# A nanobody against a bacterial nucleotidyl transferase domain

The binder covers a surface made of two helical stretches and their neighboring loops, where hydrophobic side chains lie among polar and charged ones. The target is a bacterial polymerase nucleotidyl transferase domain-containing protein, possibly just one domain of it.

Target: MNREKLVSTIKEILQSAGVKKAYLFGSFARDEKKYHDIDIAIKPPKEFSLLDLAHLENVLEGKTKKKIDLGTIDSIHPLVKQYARKDFVALL

Starting nanobody: QVQLQESGGGLVQAGGSLRLSCAASGSISSSYFMTWYRQAPGKQREWVATMTSSGAATYASSVEGRFTLSRDNAKNTVYLQMNSLKPEDTAVYYCNLLLGDDSYWGQGTQVTVSS

Structure prediction before any mutation:
Amino acid sequence: MNREKLVSTIKEILQSAGVKKAYLFGSFARDEKKYHDIDIAIKPPKEFSLLDLAHLENVLEGKTKKKIDLGTIDSIHPLVKQYARKDFVALL
Amino acid sequence: QVQLQESGGGLVQAGGSLRLSCAASGSISSSYFMTWYRQAPGKQREWVATMTSSGAATYASSVEGRFTLSRDNAKNTVYLQMNSLKPEDTAVYYCNLLLGDDSYWGQGTQVTVSS
């Protein structure tokens, strides 16, 4: 699956989970040929549980066949957020 | 495998109400997202609303306050209550289920809102 198909698949799944804001970051967002996982930050829908987040990560991994590191924008540590924000590519 | 059946569509005058159902046949024993989409003729498919297995519900801004999701766990069914319907709500409504690592679609139900 090429990058463009991966991105469109991720967008479609995030939308079907009710996510309205999401970003890529890290080496995949920078379009590096070598990356270990795909880093995704979302603003979770209201009342989104930890089980919903875990399930969403599982769907993303199953559909893309890639390792997904899914987190919420607010859960990113402030020091990491400072660096990660420079890489953010809007998905939704 | 899971099969989805939408129902409850029809013709209604503006200002009226309809309740759509999305019933899943088969065993649903894991987390899921159930989503309503709609598509009007000549337009792209539009996300409408999503419910999670934990009960979280999210709505598109165009329907918020008028449409409400609910569910019957015993019947594996999610309902979309559509109130204050407008001609702009005319579309084929599709349900989508993200279950495990798979995606399932129903065949759709027509909603027509006349002025």

Nothing here is measured: the structures are modelled and every effect is judged by computation. Numbering runs sequentially along each chain rather than following an antibody scheme. Substitutions are always in the binder, and each variant is built on and compared with the best design so far.

## T35→L

Is the target predicted to be bound less tightly after T35→L? Yes, less tightly. In CDR1, T35 rests against the target's S16 and hydrogen-bonds to its backbone. Leucine is larger and has no hydroxyl, which may explain why the variant finds no reliable binding position.

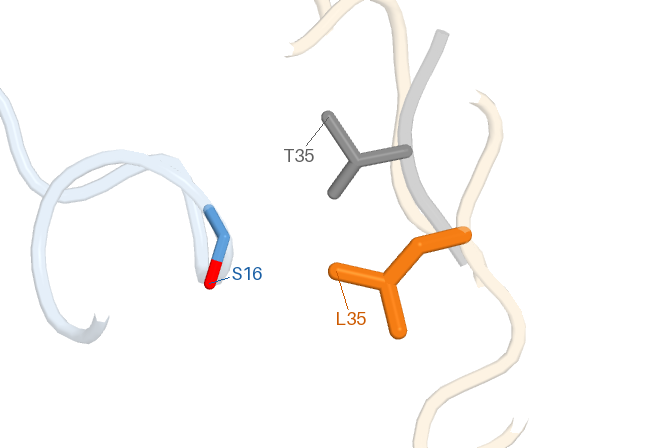
T35→L beside the target's S16, with the old side chain gray, the new one orange and target residues blue. Dashes in these pictures mark polar contacts in a single prediction; the description keeps to bonds found in a majority of the models.

## F33→Y

Does F33→Y make a better predicted binder? No, a far poorer one. F33, in CDR1, nestles among the target's A17, F48, H55 and L56. With tyrosine, the modelled complex is uncertain. This largely hydrophobic pocket probably has no room or partner for an added hydroxyl.

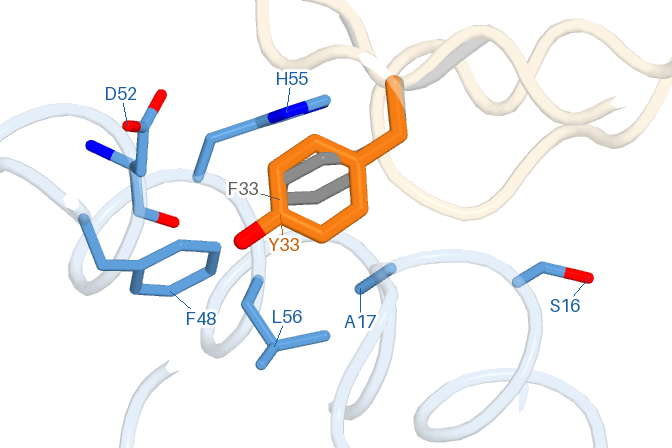
F33→Y, laid onto the earlier design's pose, with the target's A17, F48, H55 and L56.

## S54→L

Is the binder improved by S54→L? It appears not; predicted binding worsens. S54, in CDR2, hydrogen-bonds to the target's D52, and the leucine variant cannot be placed with confidence. A greasy side chain likely makes a poor neighbor for that carboxylate.

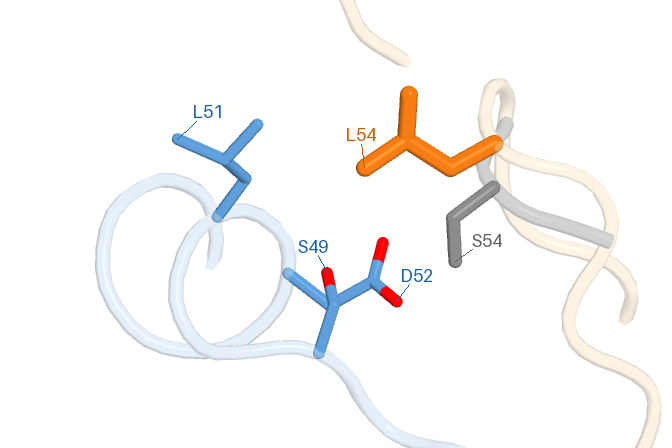
S54→L near the target's S49, L51 and D52.

## F33→M

Should we expect weaker binding after F33→M? Yes, much weaker. The ring's packing against the target's A17, F48, H55 and L56 gives way to an uncertain fit. Methionine is hydrophobic too, so the pocket seems to need phenylalanine's flat, rigid shape.

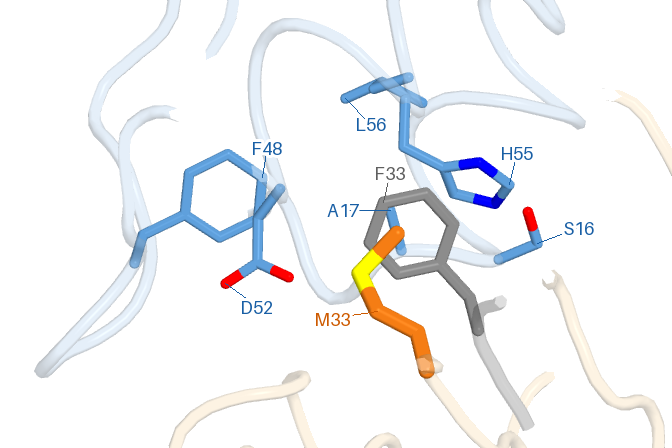
F33→M among the target's A17, F48, H55 and L56.

## S31→D

Is the S31→D variant predicted to outdo the best design so far? No, it is much poorer. S31, in CDR1, lies against the target's H55 and bonds to it through the backbone. Aspartate leaves no dependable arrangement, perhaps because its charge is costly to shield from water here.

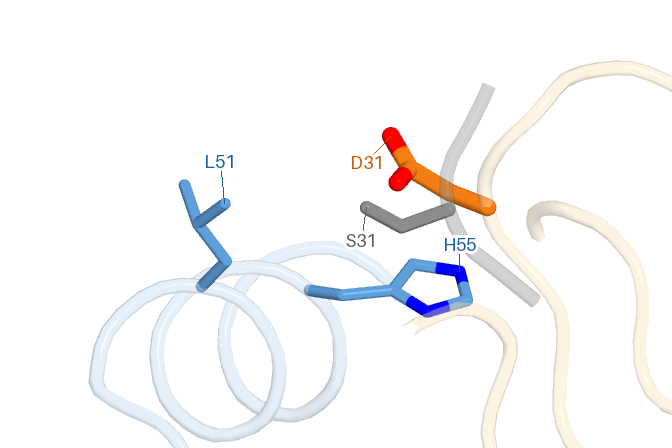
S31→D beside the target's L51 and H55.

## A57→K

Does A57→K improve the binder? It appears so; predicted binding strengthens, and the substitution is kept. Neither residue makes lasting target contact at this CDR2 position, but the neighboring T58 now packs against the target's G18. The benefit may come indirectly, through how the loop sits.

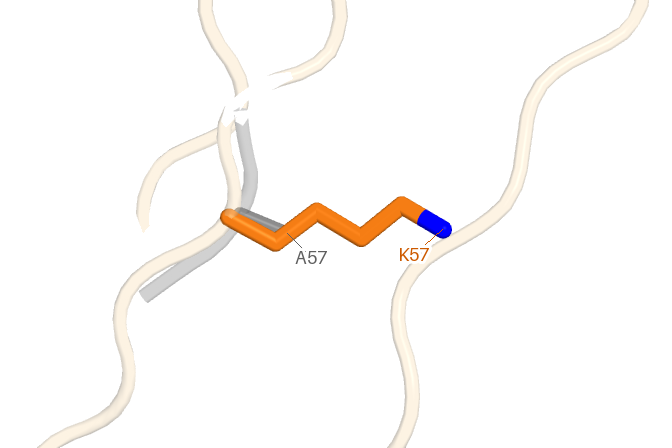
A57→K, with no target residue near enough to draw.

## D101→A

Will D101→A loosen predicted binding? No, it stays about as tight, and D101 remains. At this CDR3 position, alanine preserves both the packing against the target's G62 and a backbone hydrogen bond to K63, although the binder's L98 loses touch with the target's S16. The carboxylate seems dispensable.

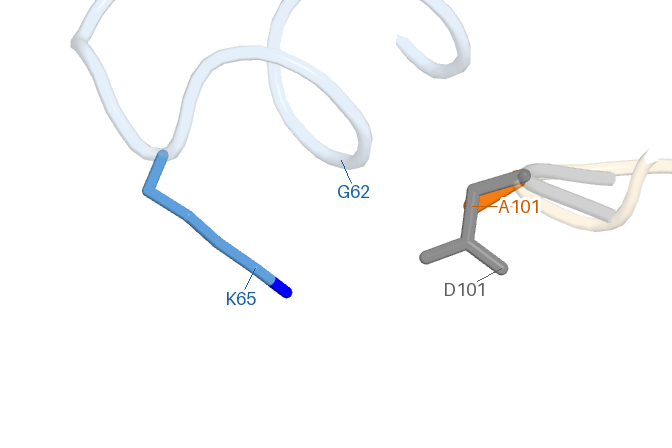
D101→A near the target's G62 and K65.

## G55→D

Is the G55→D variant the better binder in the model? Yes, and it becomes the best design so far. In CDR2, G55 only grazes the target's E47, and aspartate makes no steady contact. The binder's S54, however, gains a hydrogen bond to the target's S49, suggesting that the turn is better positioned.

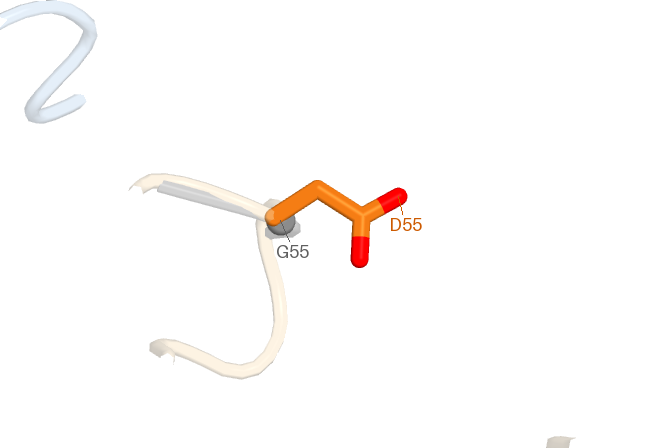
G55→D, with no target residue within drawing range.

## D101→E

Is the binder improved by D101→E? It appears not; predicted binding hardly changes, so aspartate stays. Glutamate keeps the contacts with the target's G62 and K63 and reaches K65 for a salt bridge, while the binder's L98 leaves the target's S16. A salt bridge at the rim may add little, since water competes for both charges.

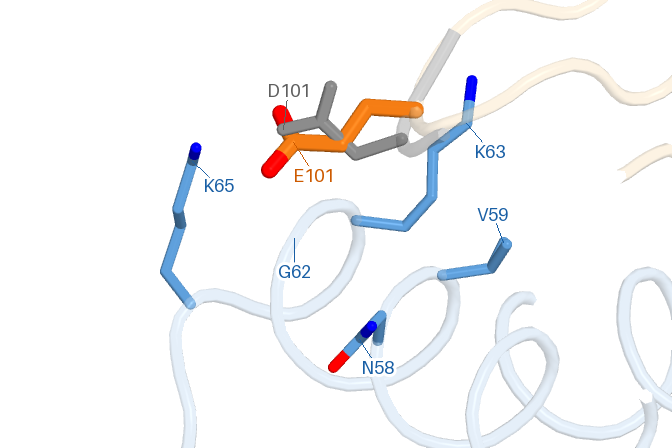
D101→E with the target's G62, K63 and K65.

## Y59→H

Will the predicted grip weaken after Y59→H? No, it is about equal, and Y59 is retained. This CDR2 residue hydrogen-bonds to the target's K20 through its backbone. Histidine does the same, which probably explains the tolerance.

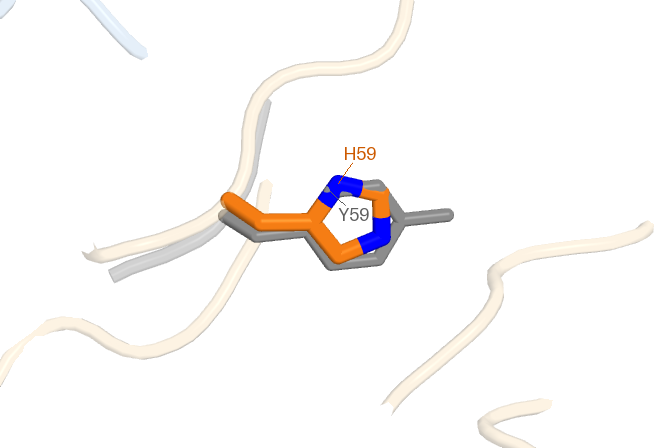
Y59→H, with no target residue close enough to show.

## T58→I

Does T58→I give a better predicted binder? No, a far poorer one. At this stage, T58 in CDR2 packs against the target's G18 and K20. Isoleucine keeps the branched shape but trades the hydroxyl for more hydrocarbon, and no convincing complex emerges. The space beside these target loops may be too tight or too polar.

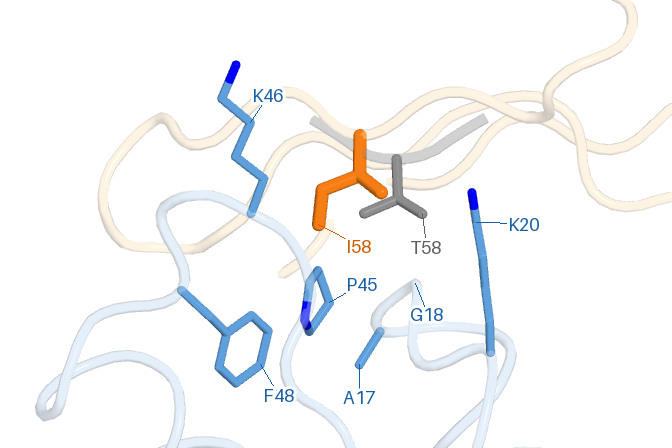
T58→I near the target's G18, K20 and P45.

## L98→D

Does L98→D help? It appears not; predicted binding worsens sharply. L98, in CDR3, rests on the target's S16, close to the hydrophobic I13 and V59. The aspartate variant has no clear binding position, plausibly because it would bury a charge there.

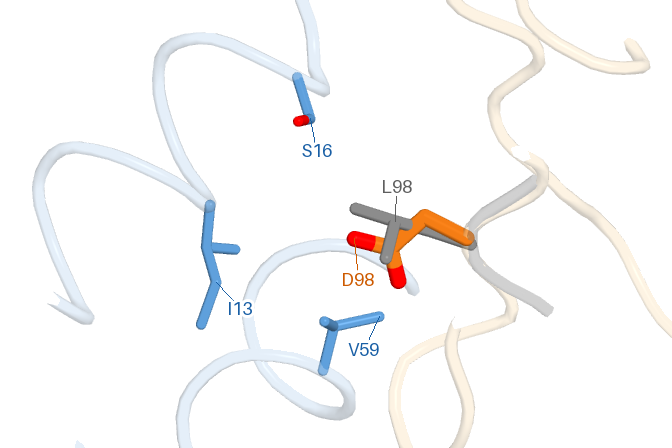
L98→D, laid onto the earlier design's pose, with the target's I13, S16 and V59.

## F33→Y with K57 and D55 in place

Is binding predicted to weaken after F33→Y in this background? Yes, greatly. Phenylalanine still sits among the target's A17, F48, H55 and L56, and tyrosine again leaves the complex uncertain. The CDR2 substitutions apparently do nothing to accommodate its hydroxyl.

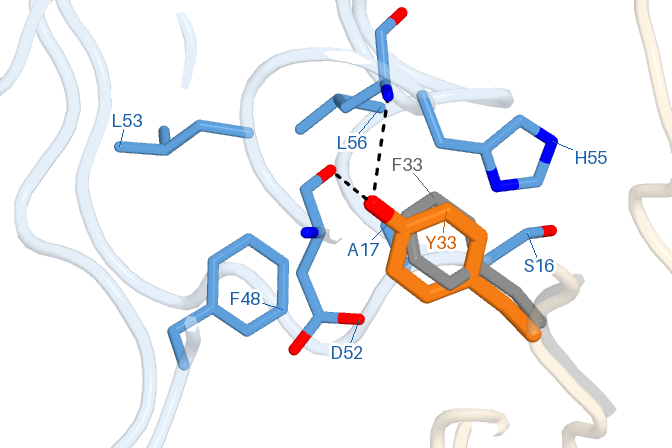
F33→Y among the target's A17, F48, D52, H55 and L56.

## T52→S

Is the T52→S variant expected to bind better? Yes, and it is carried forward. In CDR2, T52 packs against the target's F48 and D52 and hydrogen-bonds to D52. Serine keeps only the hydrogen bond. Elsewhere, the binder's T50 and D101 lose hydrogen bonds to the target's S16 and K63, respectively. Removing the methyl may relieve crowding, but the contacts do not explain the gain.

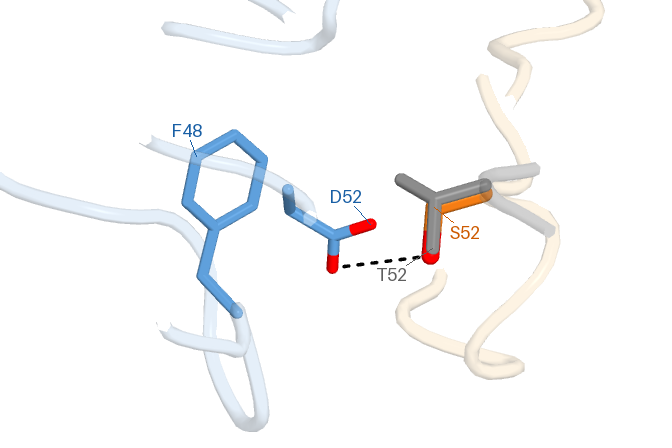
T52→S beside the target's F48 and D52.

## L99→Y

Is the binder improved by L99→Y? It appears so; predicted binding tightens, and tyrosine is kept. Both residues merely brush the target's H55, but the surrounding CDR3 engages more closely. L98 now packs against the target's I13, G100 makes a backbone hydrogen bond to N58, and D101 also leans on N58. The binder's S54 loses its bond to the target's S49. Tyrosine probably acts by reseating the loop.

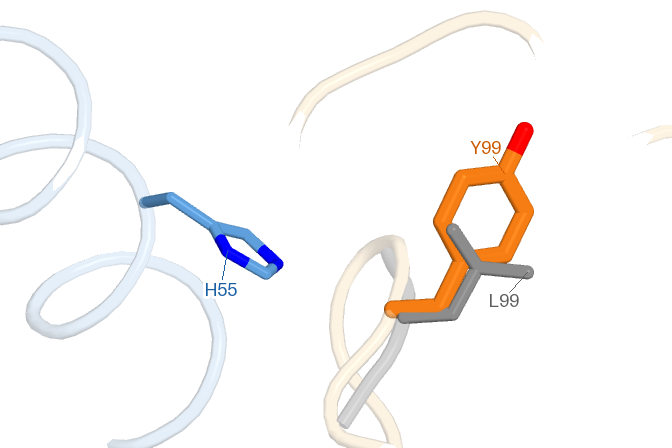
L99→Y beside the target's H55.

## L98→H

Will L98→H weaken predicted binding? Yes, severely. Leucine now packs against the target's I13, S16, A17 and V59, whereas histidine only hydrogen-bonds to S16. The binder's framework Y37 also loses its hold on the target's Q15 and S16. Gains by the binder's T50, S54 and T58 do not compensate. As with aspartate, a polar side chain seems ill suited to this hydrophobic patch.

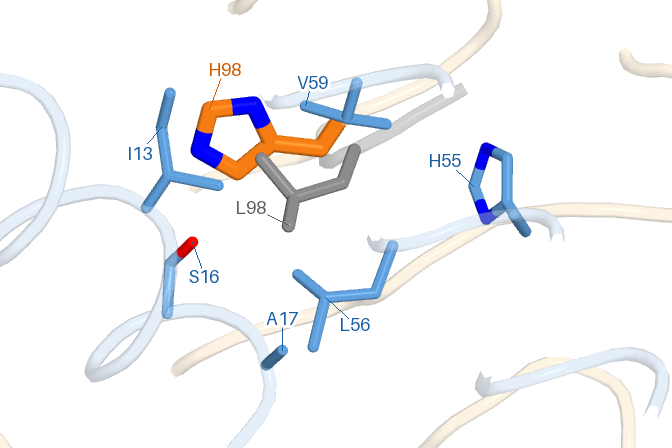
L98→H among the target's I13, S16, A17 and V59.

## S52→G

Does S52→G make a better predicted binder? No, a poorer one. Glycine gives up the hydrogen bond to the target's D52. The binder's S53 picks up that partner and W105 meets the target's E12, but the binder's S31, F33 and W47 lose packing against the target's H55, L56 and G18, respectively. Position 52 seems to need a hydroxyl as well as small size.

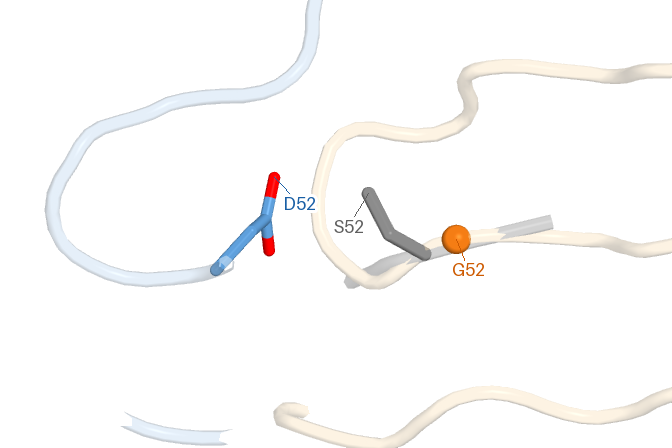
S52→G beside the target's D52.

## T58→L

Does T58→L improve the binder? It appears not; predicted binding is far worse. Threonine now rests on the target's P45, and leucine adds packing against G18. Yet the binder's W47, S52 and Y59 lose their hydrogen bonds to the target's Q15, D52 and K20, respectively. Together with the isoleucine result, this suggests that extra bulk here disturbs the surrounding interface.

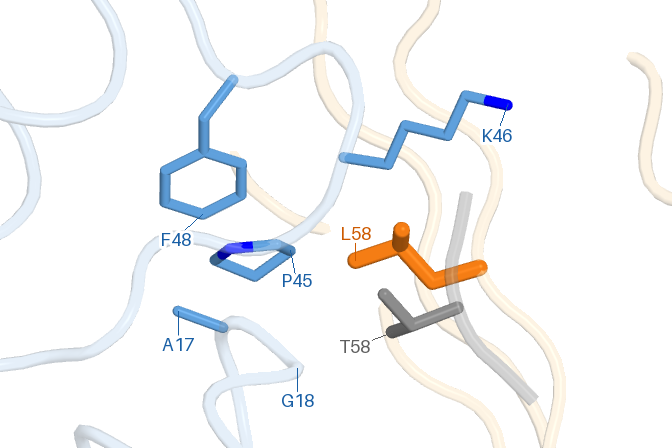
T58→L near the target's G18 and P45.

## S31→G

Is weaker binding expected after S31→G? No, it is about the same, and serine stays. Serine's packing against the target's H55 dwindles to a light touch. The binder's Y37 gains packing on the target's S16, while the binder's G100 and D101 lose contacts with the target's H55 and N58, respectively. Aspartate's earlier penalty therefore probably reflects its own charge or size rather than the loss of serine.

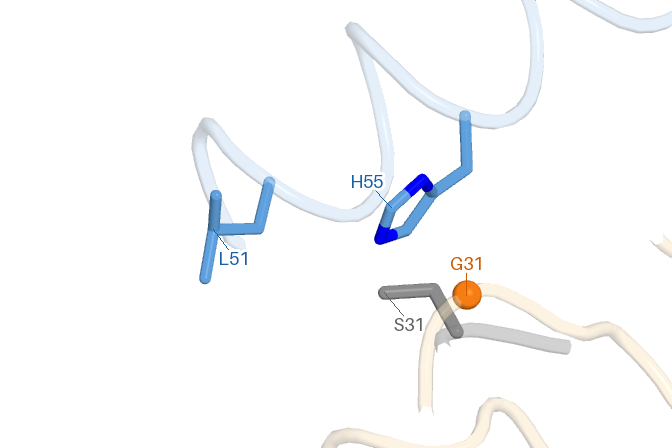
S31→G beside the target's L51 and H55.

## What this target wants from a binder

The best design overall carries T52→S/G55→D/A57→K/L99→Y. It is predicted to bind far better than the starting nanobody, with a confidently modelled interface.

Final nanobody: QVQLQESGGGLVQAGGSLRLSCAASGSISSSYFMTWYRQAPGKQREWVATMSSSDAKTYASSVEGRFTLSRDNAKNTVYLQMNSLKPEDTAVYYCNLLYGDDSYWGQGTQVTVSS

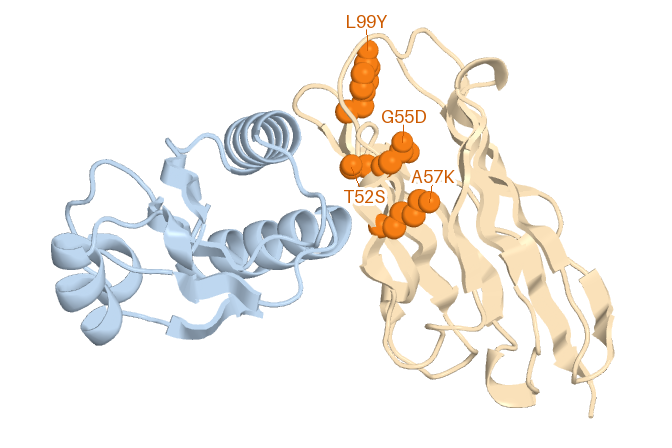
The final complex, with the target pale blue, the binder pale orange and the substituted side chains as orange spheres.

The predictions favor a closely fitted hydrophobic center: phenylalanine at binder position 33, in the pocket formed by the target's A17, F48, H55 and L56, and leucine at 98, against the target's I13, S16, A17 and V59.

Around this center, they favor small hydroxyl-bearing side chains. The binder's T35 bonds to the target's S16, its S52 and S54 bond to the target's D52, and its T58 fits against the target's P45. Framework residues Y37 and W47 support the interface around the target's Q15, though neither is varied here.

The binder's D55, K57 and Y99 are favored despite little or no direct contact, probably for their effects on the loops. Positions 59 and 101, which hydrogen-bond through the backbone, tolerate the replacements tried, and 31 accepts glycine.

The predictions argue against tyrosine or methionine at binder position 33, polar residues at 98, aspartate at 31, glycine at 52, and larger hydrophobic side chains at 35, 54 and 58.